Engineer: The target is a ParM/StbA family protein: MENYMSKSLVVGVDDGHDGIKIYNGELAIQFRMPSRVAIGATIMGDPDDVNRKIISVNGNKYTVDEFCSEHIDTRTEDYPVSEANIALVYQALDKAFGKDYRDFKIATGLPLNRFYGGQDGTKNVDLIKNKTNNLMINLRDKSVFNLYEASNNLDPISISKHIVLSEAQCAYFDALMTDKGKKTDLYDDLFEGGCAVIDIGGRTTDIAVINPQGGTMQTSRCGTLDVGIITLKSILNQNIKAKLKMSSDISDWRLNKALDSGTLSIGKESHDVSDLISQAKDKVIEQIINKVKVHVRDGKDLGAVLLVGGGSITLGEQLTNKLEYNNIQIVKDPEFANARGMYKCAAFMARI

The starting design is a 90-residue minibinder: MSKEEEKEFYREQLNKIFDEFEEKLEALRAKPEVSGKDLIKLGENMGDLLRRMKAILRRVEDKEVAEELYKEFKAIYDEKGMQQFQILLR

Predicted structure:
């Protein structure tokens, strides 16, 4: 039992525009980081720390760090096939699994409209192939490594297998199976009735309705709203600034803390902002409810309604109470639902 | 008809509809590319299979035979569902 260091590890990689989420069910690893990458070697500090944040991709250097200020806008059509995507995914794998794991078999995703962008509703074969090959670059020529790996004789990461999935279905697959590939208690309801997936992210809320038995999409019932947790924080920031007569934005760290506690500490002062939080949530939740009711309707034709995404942590209980679907639930660790679905598909359906 | 005779009579009918479905599944496996319409039709065929399975089982008079056949063919149905997902993921 002494050769696991040479094994490929199966990993779900949700390589979103705002964050990278990593899941492996065998090791029970959940890891996330923001999708923040800058061109060049843009940080200074202790060489080992700095070198591990600087990654060379085809001779071009990138800095992957959550505090970098001049980061690339990842919201481009070419992001799935970009060097920025390579930099982010490789660094996320390095951070999630450390020095002991260097070879990975992964699943990633594309949004529904990009995955099925082919003629007659077929797969967008060229985009899927190009995204697949983009991340497998180190299998061929070892052109991707961080500066710590180069300096410390650590093997660079290799991705030996890669499948690309439709993101819209990943939470559905997560709910069908356990980490052991067995049926969940929801399996029959989900397979026979299909489901709705409400994915509350940073920038958007995505609604997908999945057909019974086939796992295909009811495209007329799928949709996207440009409202998410960033929207909530923006409204809260403006509400606080107006009430406290501040000219400076509240830091993201402080907004997160205020959302958790109902109080905001600035300097020596502590402020009860619970009413401002409730007001901001009400605005966001009203918009989400309106969109959900258009697509999910009364939900009685569905086996389940699943709340996923990191925004479900903050908004999910209030949404569940107000939507009143008797088959609605917030999935466990909802920000990882898509990454778990990617892992489970790779491990137990595709068996890469 | 004895329990054993009734069980074998309806097992044969169930095998027939599952064999018909397997032919459809194999036809999709043989295609170099599978369209979105093909995948929707496969899901409809899975739903039709379940409906036909339940219709046959409702005709079984002995409740123990019906329960035994349901357990047997529901397991096969679920396995076919997983095989269908492998086509979806291609």
């Amino acid at each position: 039992m002494e050769n696991y260091m040479s094994k490929s590890l199966v990993v779900g990689v949700d390589d979103g525009h705002d964050g990278i989420k990593i899941y492996n069910g065998e090791l029970a690893i959940q890891f996330r980081m923001p999708s923040r990458v800058a061109i060049g070697a843009t940080i200074m500090g202790d060489p080992d720390d700095v070198n591990r944040k600087i990654i060379s991709v085809n001779g071009n250097k990138y800095t992957v760090d959550e505090f970098c200020s001049e980061h690339i806008d990842t919201r481009t059509e070419d992001y799935p096939v970009s060097e920025a995507n390579i930099a982010l995914v490789y660094q996320a794998l390095d951070k999630a699994f450390g020095k002991d794991y260097r070879d990975f078999k992964i699943a990633t995703g594309l949004p529904l409209n990009r995955f099925y962008g082919g003629q007659d509703g077929t797969k967008n074969v060229d985009l899927i192939k190009n995204k697949t090959n983009n991340l497998m670059i180190n299998l061929r020529d070892k052109s991707v490594f961080n500066l710590y790996e180069a300096s410390n004789n650590l093997d660079p990461i290799s991705i030996s297998k890669h499948i690309v999935l439709s993101e819209a279905q990943c939470a559905y697959f997560d709910a069908l199976m356990t980490d052991k590939g067995k049926k969940t208690d929801l399996y029959d309801d989900l397979f026979e009735g299909g489901c709705a997936v409400i994915d509350i992210g940073g920038r958007t809320t995505d609604i997908a309705v999945i057909n019974p038995q086939g796992g295909t999409m009811q495209t007329s019932r799928c949709g996207t709203l440009d409202v998410g947790i960033i929207t909530l924080k923006s409204i809260l920031n403006q509400n606080i600034k107006a009430k406290l007569k501040m000219s400076s934005d509240i830091s993201d760290w402080r907004l997160n803390k205020a959302l958790d506690s109902g109080t905001l500490s600035i300097g020596k002062e502590s402020h009860d902002v619970s009413d401002l939080i409730s007001q901001a949530k009400d605005k966001v939740i009203e918009q989400i409810i309106n969109k959900v009711k258009v697509h999910v309707r009364d939900g009685k034709d569905l086996g389940a309604v699943l709340l996923v995404g990191g925004g479900s942590i903050t908004l999910g209980e209030q949404l569940t109470n107000k939507l009143e679907y008797n088959n609605i639930q917030i999935v466990k660790d909802p920000e990882f639902a898509n990454a778990r679905g990617m892992y489970k598909c790779a491990a137990f359906m595709a068996r890469i | 008809m004895s329990k054993e005779e009734e069980k074998e009579f309806y097992r044969e009918q169930l095998n027939k509809i599952f064999d018909e479905f397997e032919e459809k599944l194999e036809a999709l496996r043989a295609k170099p590319e599978v369209s979105g319409k093909d995948l929707i039709k496969l899901g409809e065929n899975m739903g039709d299979l379940l409906r036909r399975m339940k219709a046959i089982l409702r005709r079984v008079e002995d409740k123990e035979v019906a329960e035994e056949l349901y357990k047997e063919f529901k397991a096969i149905y679920d396995e076919k569902g997983m095989q269908q997902f492998q086509i979806l993921l291609r």

Where do they meet?

Analyst: The binder's second and third helices lie against a hydrophobic patch that includes the target's Tyr172, Phe173, Leu176, Phe191 and Met349. Nearby are the target's charged Lys183, Asp188 and Glu192, and a loop running through Gln213, Gly214, Gly215 and Thr216. All structures and binding effects here are computed estimates, untested by experiment.

Engineer: The binder's Leu89, in the third helix, rests against the target's Phe173 and Met349. How would a variant with Leu89His fare relative to the starting design?

Analyst: Likely far worse. The prediction no longer settles on a reliable binding position, so there are no new contacts to read. A polar imidazole is probably a poor replacement for leucine against these nonpolar side chains.

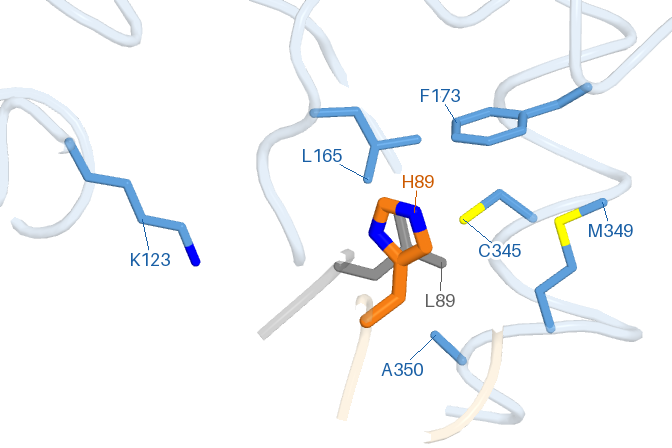
Leu89His near the target's Phe173, Cys345 and Met349, with the old side chain gray, the new one orange and target residues blue. Each close-up shows one of several predicted models, with close polar atoms joined by dashes; the text goes by what most predictions agree on, which may be fewer bonds.

Engineer: Gly47, in the binder's second helix, only grazes the target's Gln213. Does Gly47Lys do anything to binding?

Analyst: Yes, it is predicted to weaken it greatly, leaving the binder's placement uncertain. Glycine may be there in a space too tight for a long, charged side chain. A residue that makes little contact is not necessarily free to grow.

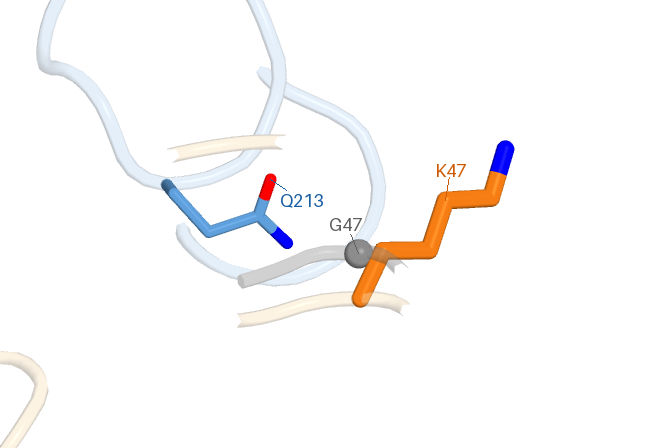
Gly47Lys beside the target's Gln213.

Engineer: The binder's Gly81, in the third helix, just brushes the target's Phe191. Is Gly81Ala expected to increase affinity?

Analyst: Yes, an increase is expected. Ala81 now packs against Phe191. Its methyl group plausibly fills a small gap beside the ring, and alanine also favors a helix more than glycine does. This variant becomes the parent sequence, the design that further mutations build on and are compared with.

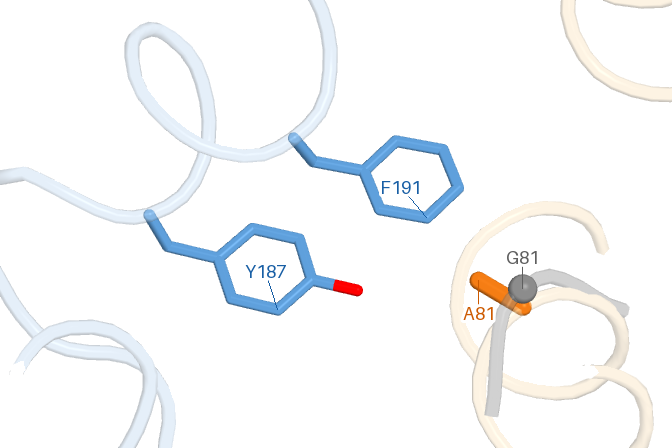
Gly81Ala with the target's Tyr187 and Phe191.

Engineer: One turn along, the binder's Phe85 sits against the target's Tyr172, Phe173, Leu176, Phe191 and Met349. With Phe85Leu, is binding tightened or loosened?

Analyst: Loosened, by the look of the prediction. Leu85 keeps Phe191 and Met349 and picks up Gly214, but it loses Tyr172, Phe173 and Leu176. Leucine is also hydrophobic, so the likely problem is size and shape: it cannot span the patch as the ring does. Phe85 stays.

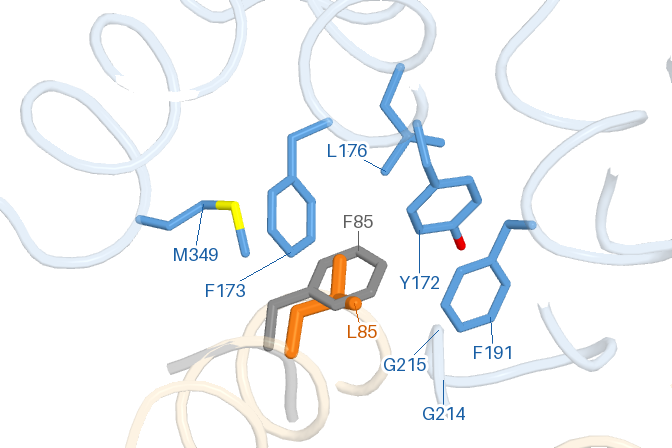
Phe85Leu among the target's Tyr172, Phe173, Leu176, Phe191 and Met349.

Engineer: Asp78, on the same binder helix, lies against the target's Lys183 and forms a salt bridge with it, while sitting near the like-charged Asp188. Can you tell me whether Asp78Glu improves or worsens binding?

Analyst: It is predicted to worsen it sharply, and no dependable bound arrangement emerges. The charge is unchanged, which points to length. An extra methylene might carry the carboxylate past Lys183 or toward Asp188, though the model cannot confirm either.

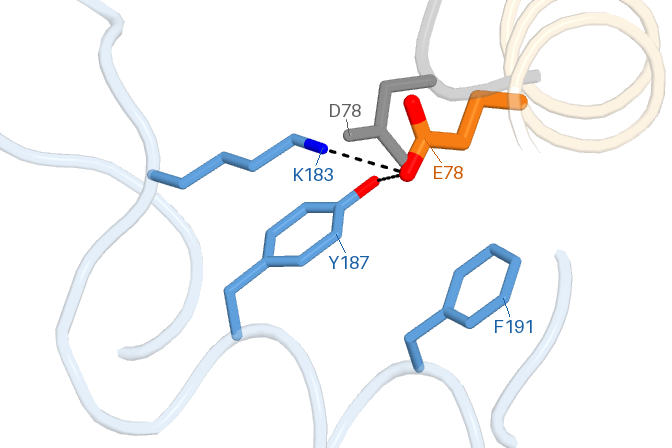
Asp78Glu with the target's Lys183, Tyr187 and Phe191.

Engineer: Near the end of that helix, the binder's Gln86 touches the target's Met349 and hydrogen-bonds to its backbone. Could Gln86Leu weaken the interaction?

Analyst: Yes, it likely weakens it a great deal. The model cannot place this variant with confidence. Leucine's side chain cannot form a hydrogen bond, so the mutation probably removes an anchor that nonpolar contact does not replace.

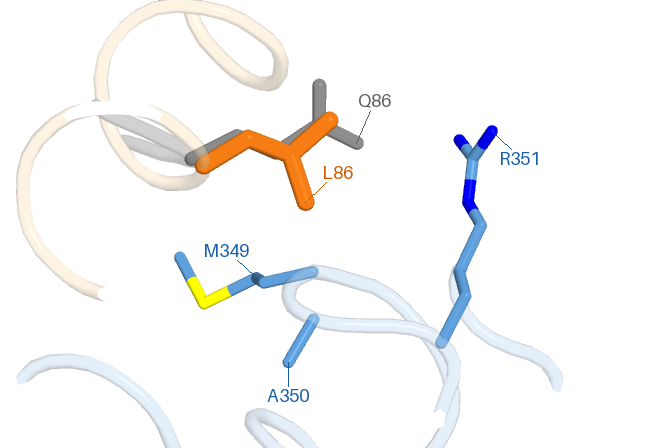
Gln86Leu near the target's Met349, Ala350 and Arg351.

Engineer: In the second helix, the binder's Lys54 forms a salt bridge with the target's Glu192. Were the binder to carry Lys54Arg, how would it fare against the parent sequence?

Analyst: Likely better. Arg54 makes the same salt bridge, so the contacts alone don't explain the gain. Arginine's longer reach and flat guanidinium group may pair better with this carboxylate. The parent sequence now carries Gly81Ala+Lys54Arg.

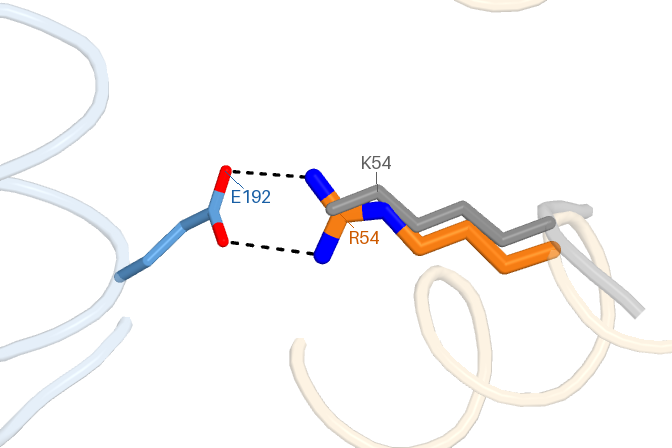
Lys54Arg with the target's Glu192.

Engineer: The binder's Lys74, in the third helix, pairs with the target's Asp188 and is close to the target's positive Lys183. Does Lys74Arg do anything to binding?

Analyst: Not really, it is predicted to be neutral. Arg74 keeps both the salt bridge and the like-charged neighbor. The binder's Asp78 is no longer close to Asp188, but that brings no evident benefit. Either positive side chain seems to serve here, and the parent sequence keeps Lys74.

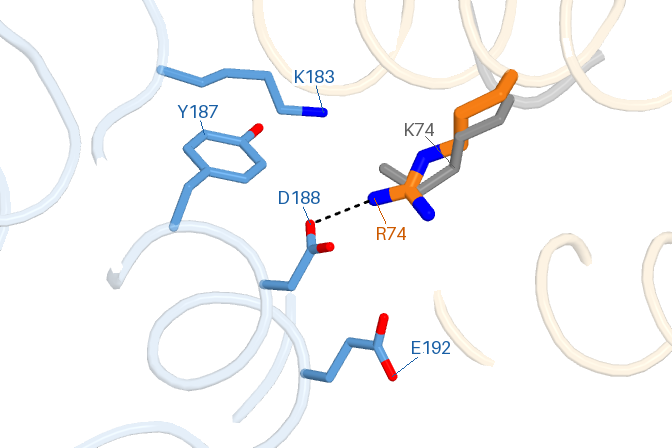
Lys74Arg near the target's Lys183 and Asp188.

Engineer: Ile40, in the binder's second helix, leans on the target's Thr216. Is Ile40Glu expected to increase affinity?

Analyst: No; essentially no change is expected. Glu40 still lies against Thr216. This may be an exposed edge, where glutamate's methylenes can make the contact while its charge stays in water. The mutation is not carried forward.

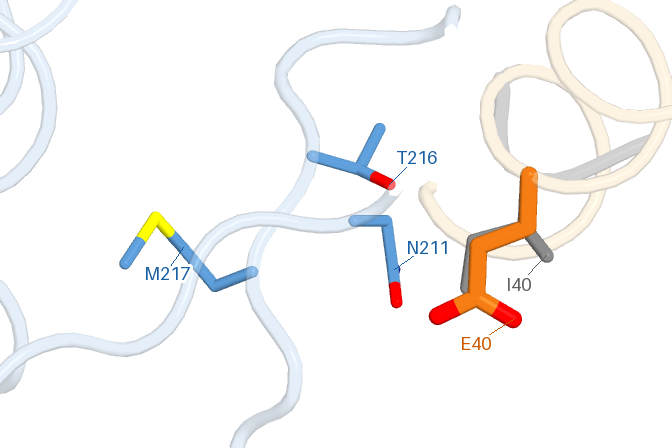
Ile40Glu near the target's Asn211, Thr216 and Met217.

Engineer: The binder's Tyr77, in the third helix, packs against the target's Phe191. With Tyr77Phe, is binding tightened or loosened?

Analyst: Loosened, according to the prediction. Phe77 still meets Phe191, and the contacts offer no explanation. Only the hydroxyl is gone, so it presumably contributes something, perhaps by suiting a partly solvated position. Tyr77 stays.

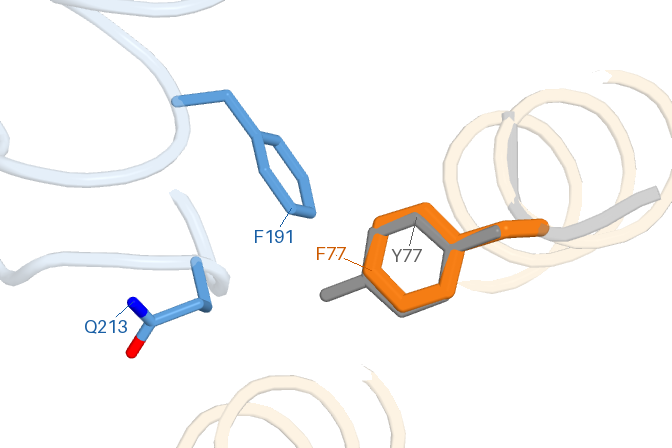
Tyr77Phe with the target's Phe191 and Gln213.

Engineer: From the second helix, the binder's Met46 reaches the target's Phe191 and Gln213. Does Met46Leu improve or worsen binding?

Analyst: It worsens modeled binding. Leu46 holds on to Gln213 but loses Phe191. The binder's Gln84 gains a hydrogen bond to the backbone of the target's Gly214, which apparently does not compensate. Methionine's long, flexible chain probably reaches the ring where the shorter, branched leucine cannot.

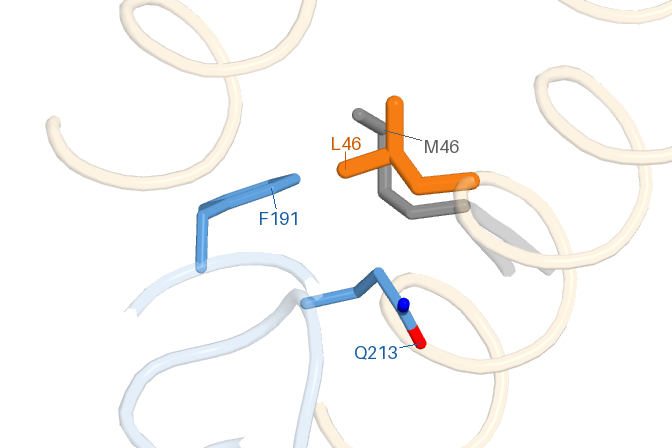
Met46Leu with the target's Phe191 and Gln213.

Engineer: That Gln84, in the binder's third helix, lies against the target's Gly214 in the parent sequence. Could Gln84Gly weaken the interaction?

Analyst: Yes, it likely weakens it severely. Gly84 makes no persistent contact with the target, and the binder's Ile40 also comes away from Thr216. Removing the side chain probably takes away support along this target loop, and glycine may also destabilize the helix that carries Phe85.

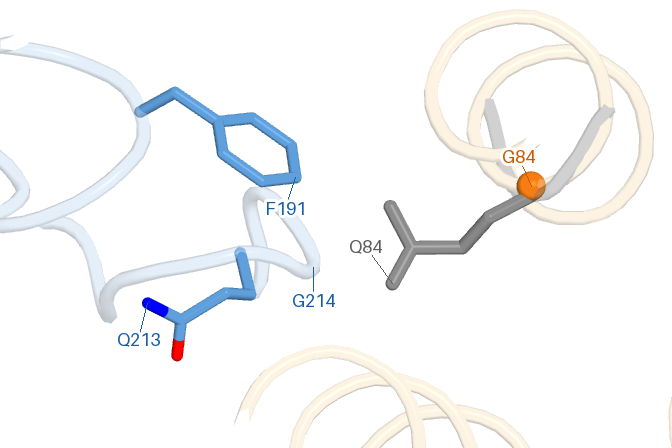
Gln84Gly near the target's Phe191, Gln213 and Gly214.

Engineer: Leu39, in the binder's second helix, makes only glancing contact with the target's Thr216. How would Leu39Ala fare against the parent sequence?

Analyst: Likely on par with it. Ala39 is just as marginal a partner for Thr216. Elsewhere, the binder's Asp78 and Met82 gain contact with the target's Tyr187, and Phe85 with Gly214. Meanwhile the binder's Gln84 leaves Gly214, and Arg90 loses a backbone hydrogen bond to the target's Lys123. These shifts may offset one another, and Leu39 itself seems to add little. The parent sequence is unchanged.

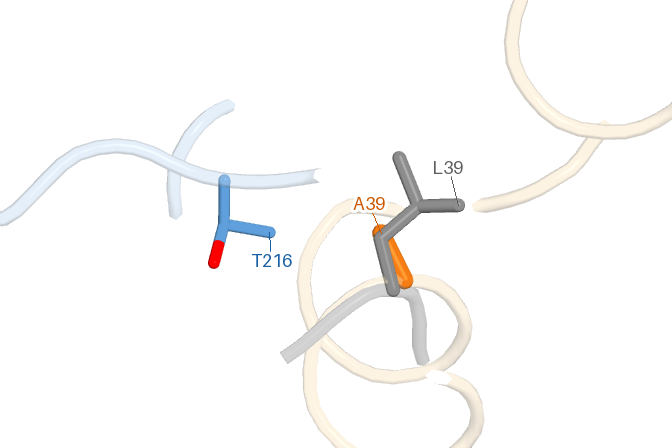
Leu39Ala beside the target's Thr216.

Engineer: Which design comes out best overall?

Analyst: The one carrying Gly81Ala+Lys54Arg, which is predicted to bind far better than the starting design and has a confidently modeled interface: MSKEEEKEFYREQLNKIFDEFEEKLEALRAKPEVSGKDLIKLGENMGDLLRRMRAILRRVEDKEVAEELYKEFKAIYDEKAMQQFQILLR

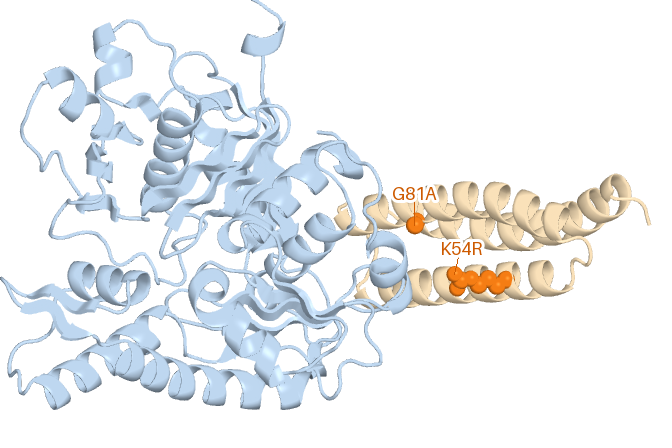
The final complex, with the target pale blue, the binder pale orange and the side chains changed by Gly81Ala+Lys54Arg as orange spheres.

Engineer: So what does this target want from a binder?

Analyst: The predictions favor a closely fitted hydrophobic center. The binder's Phe85 spans the main patch, Leu89 supplies a nonpolar partner for the target's Met349, and Met46, Tyr77 and Ala81 gather around the target's Phe191.

Around that center, they favor Gln86 for its hydrogen bond to the target's backbone and Gln84 for support along the target's loop. They also favor matched charges: the binder's short Asp78 against Lys183, Arg54 against Glu192, and lysine or arginine at 74 against Asp188. Binder positions 39 and 40 tolerate the substitutions tried.

They disfavor histidine at 89, a long charged side chain at 47, and removing the glutamine amide at 84 or 86. Even conservative swaps look costly at 46, 77, 78 and 85, so shape and reach appear to matter as much as chemical class.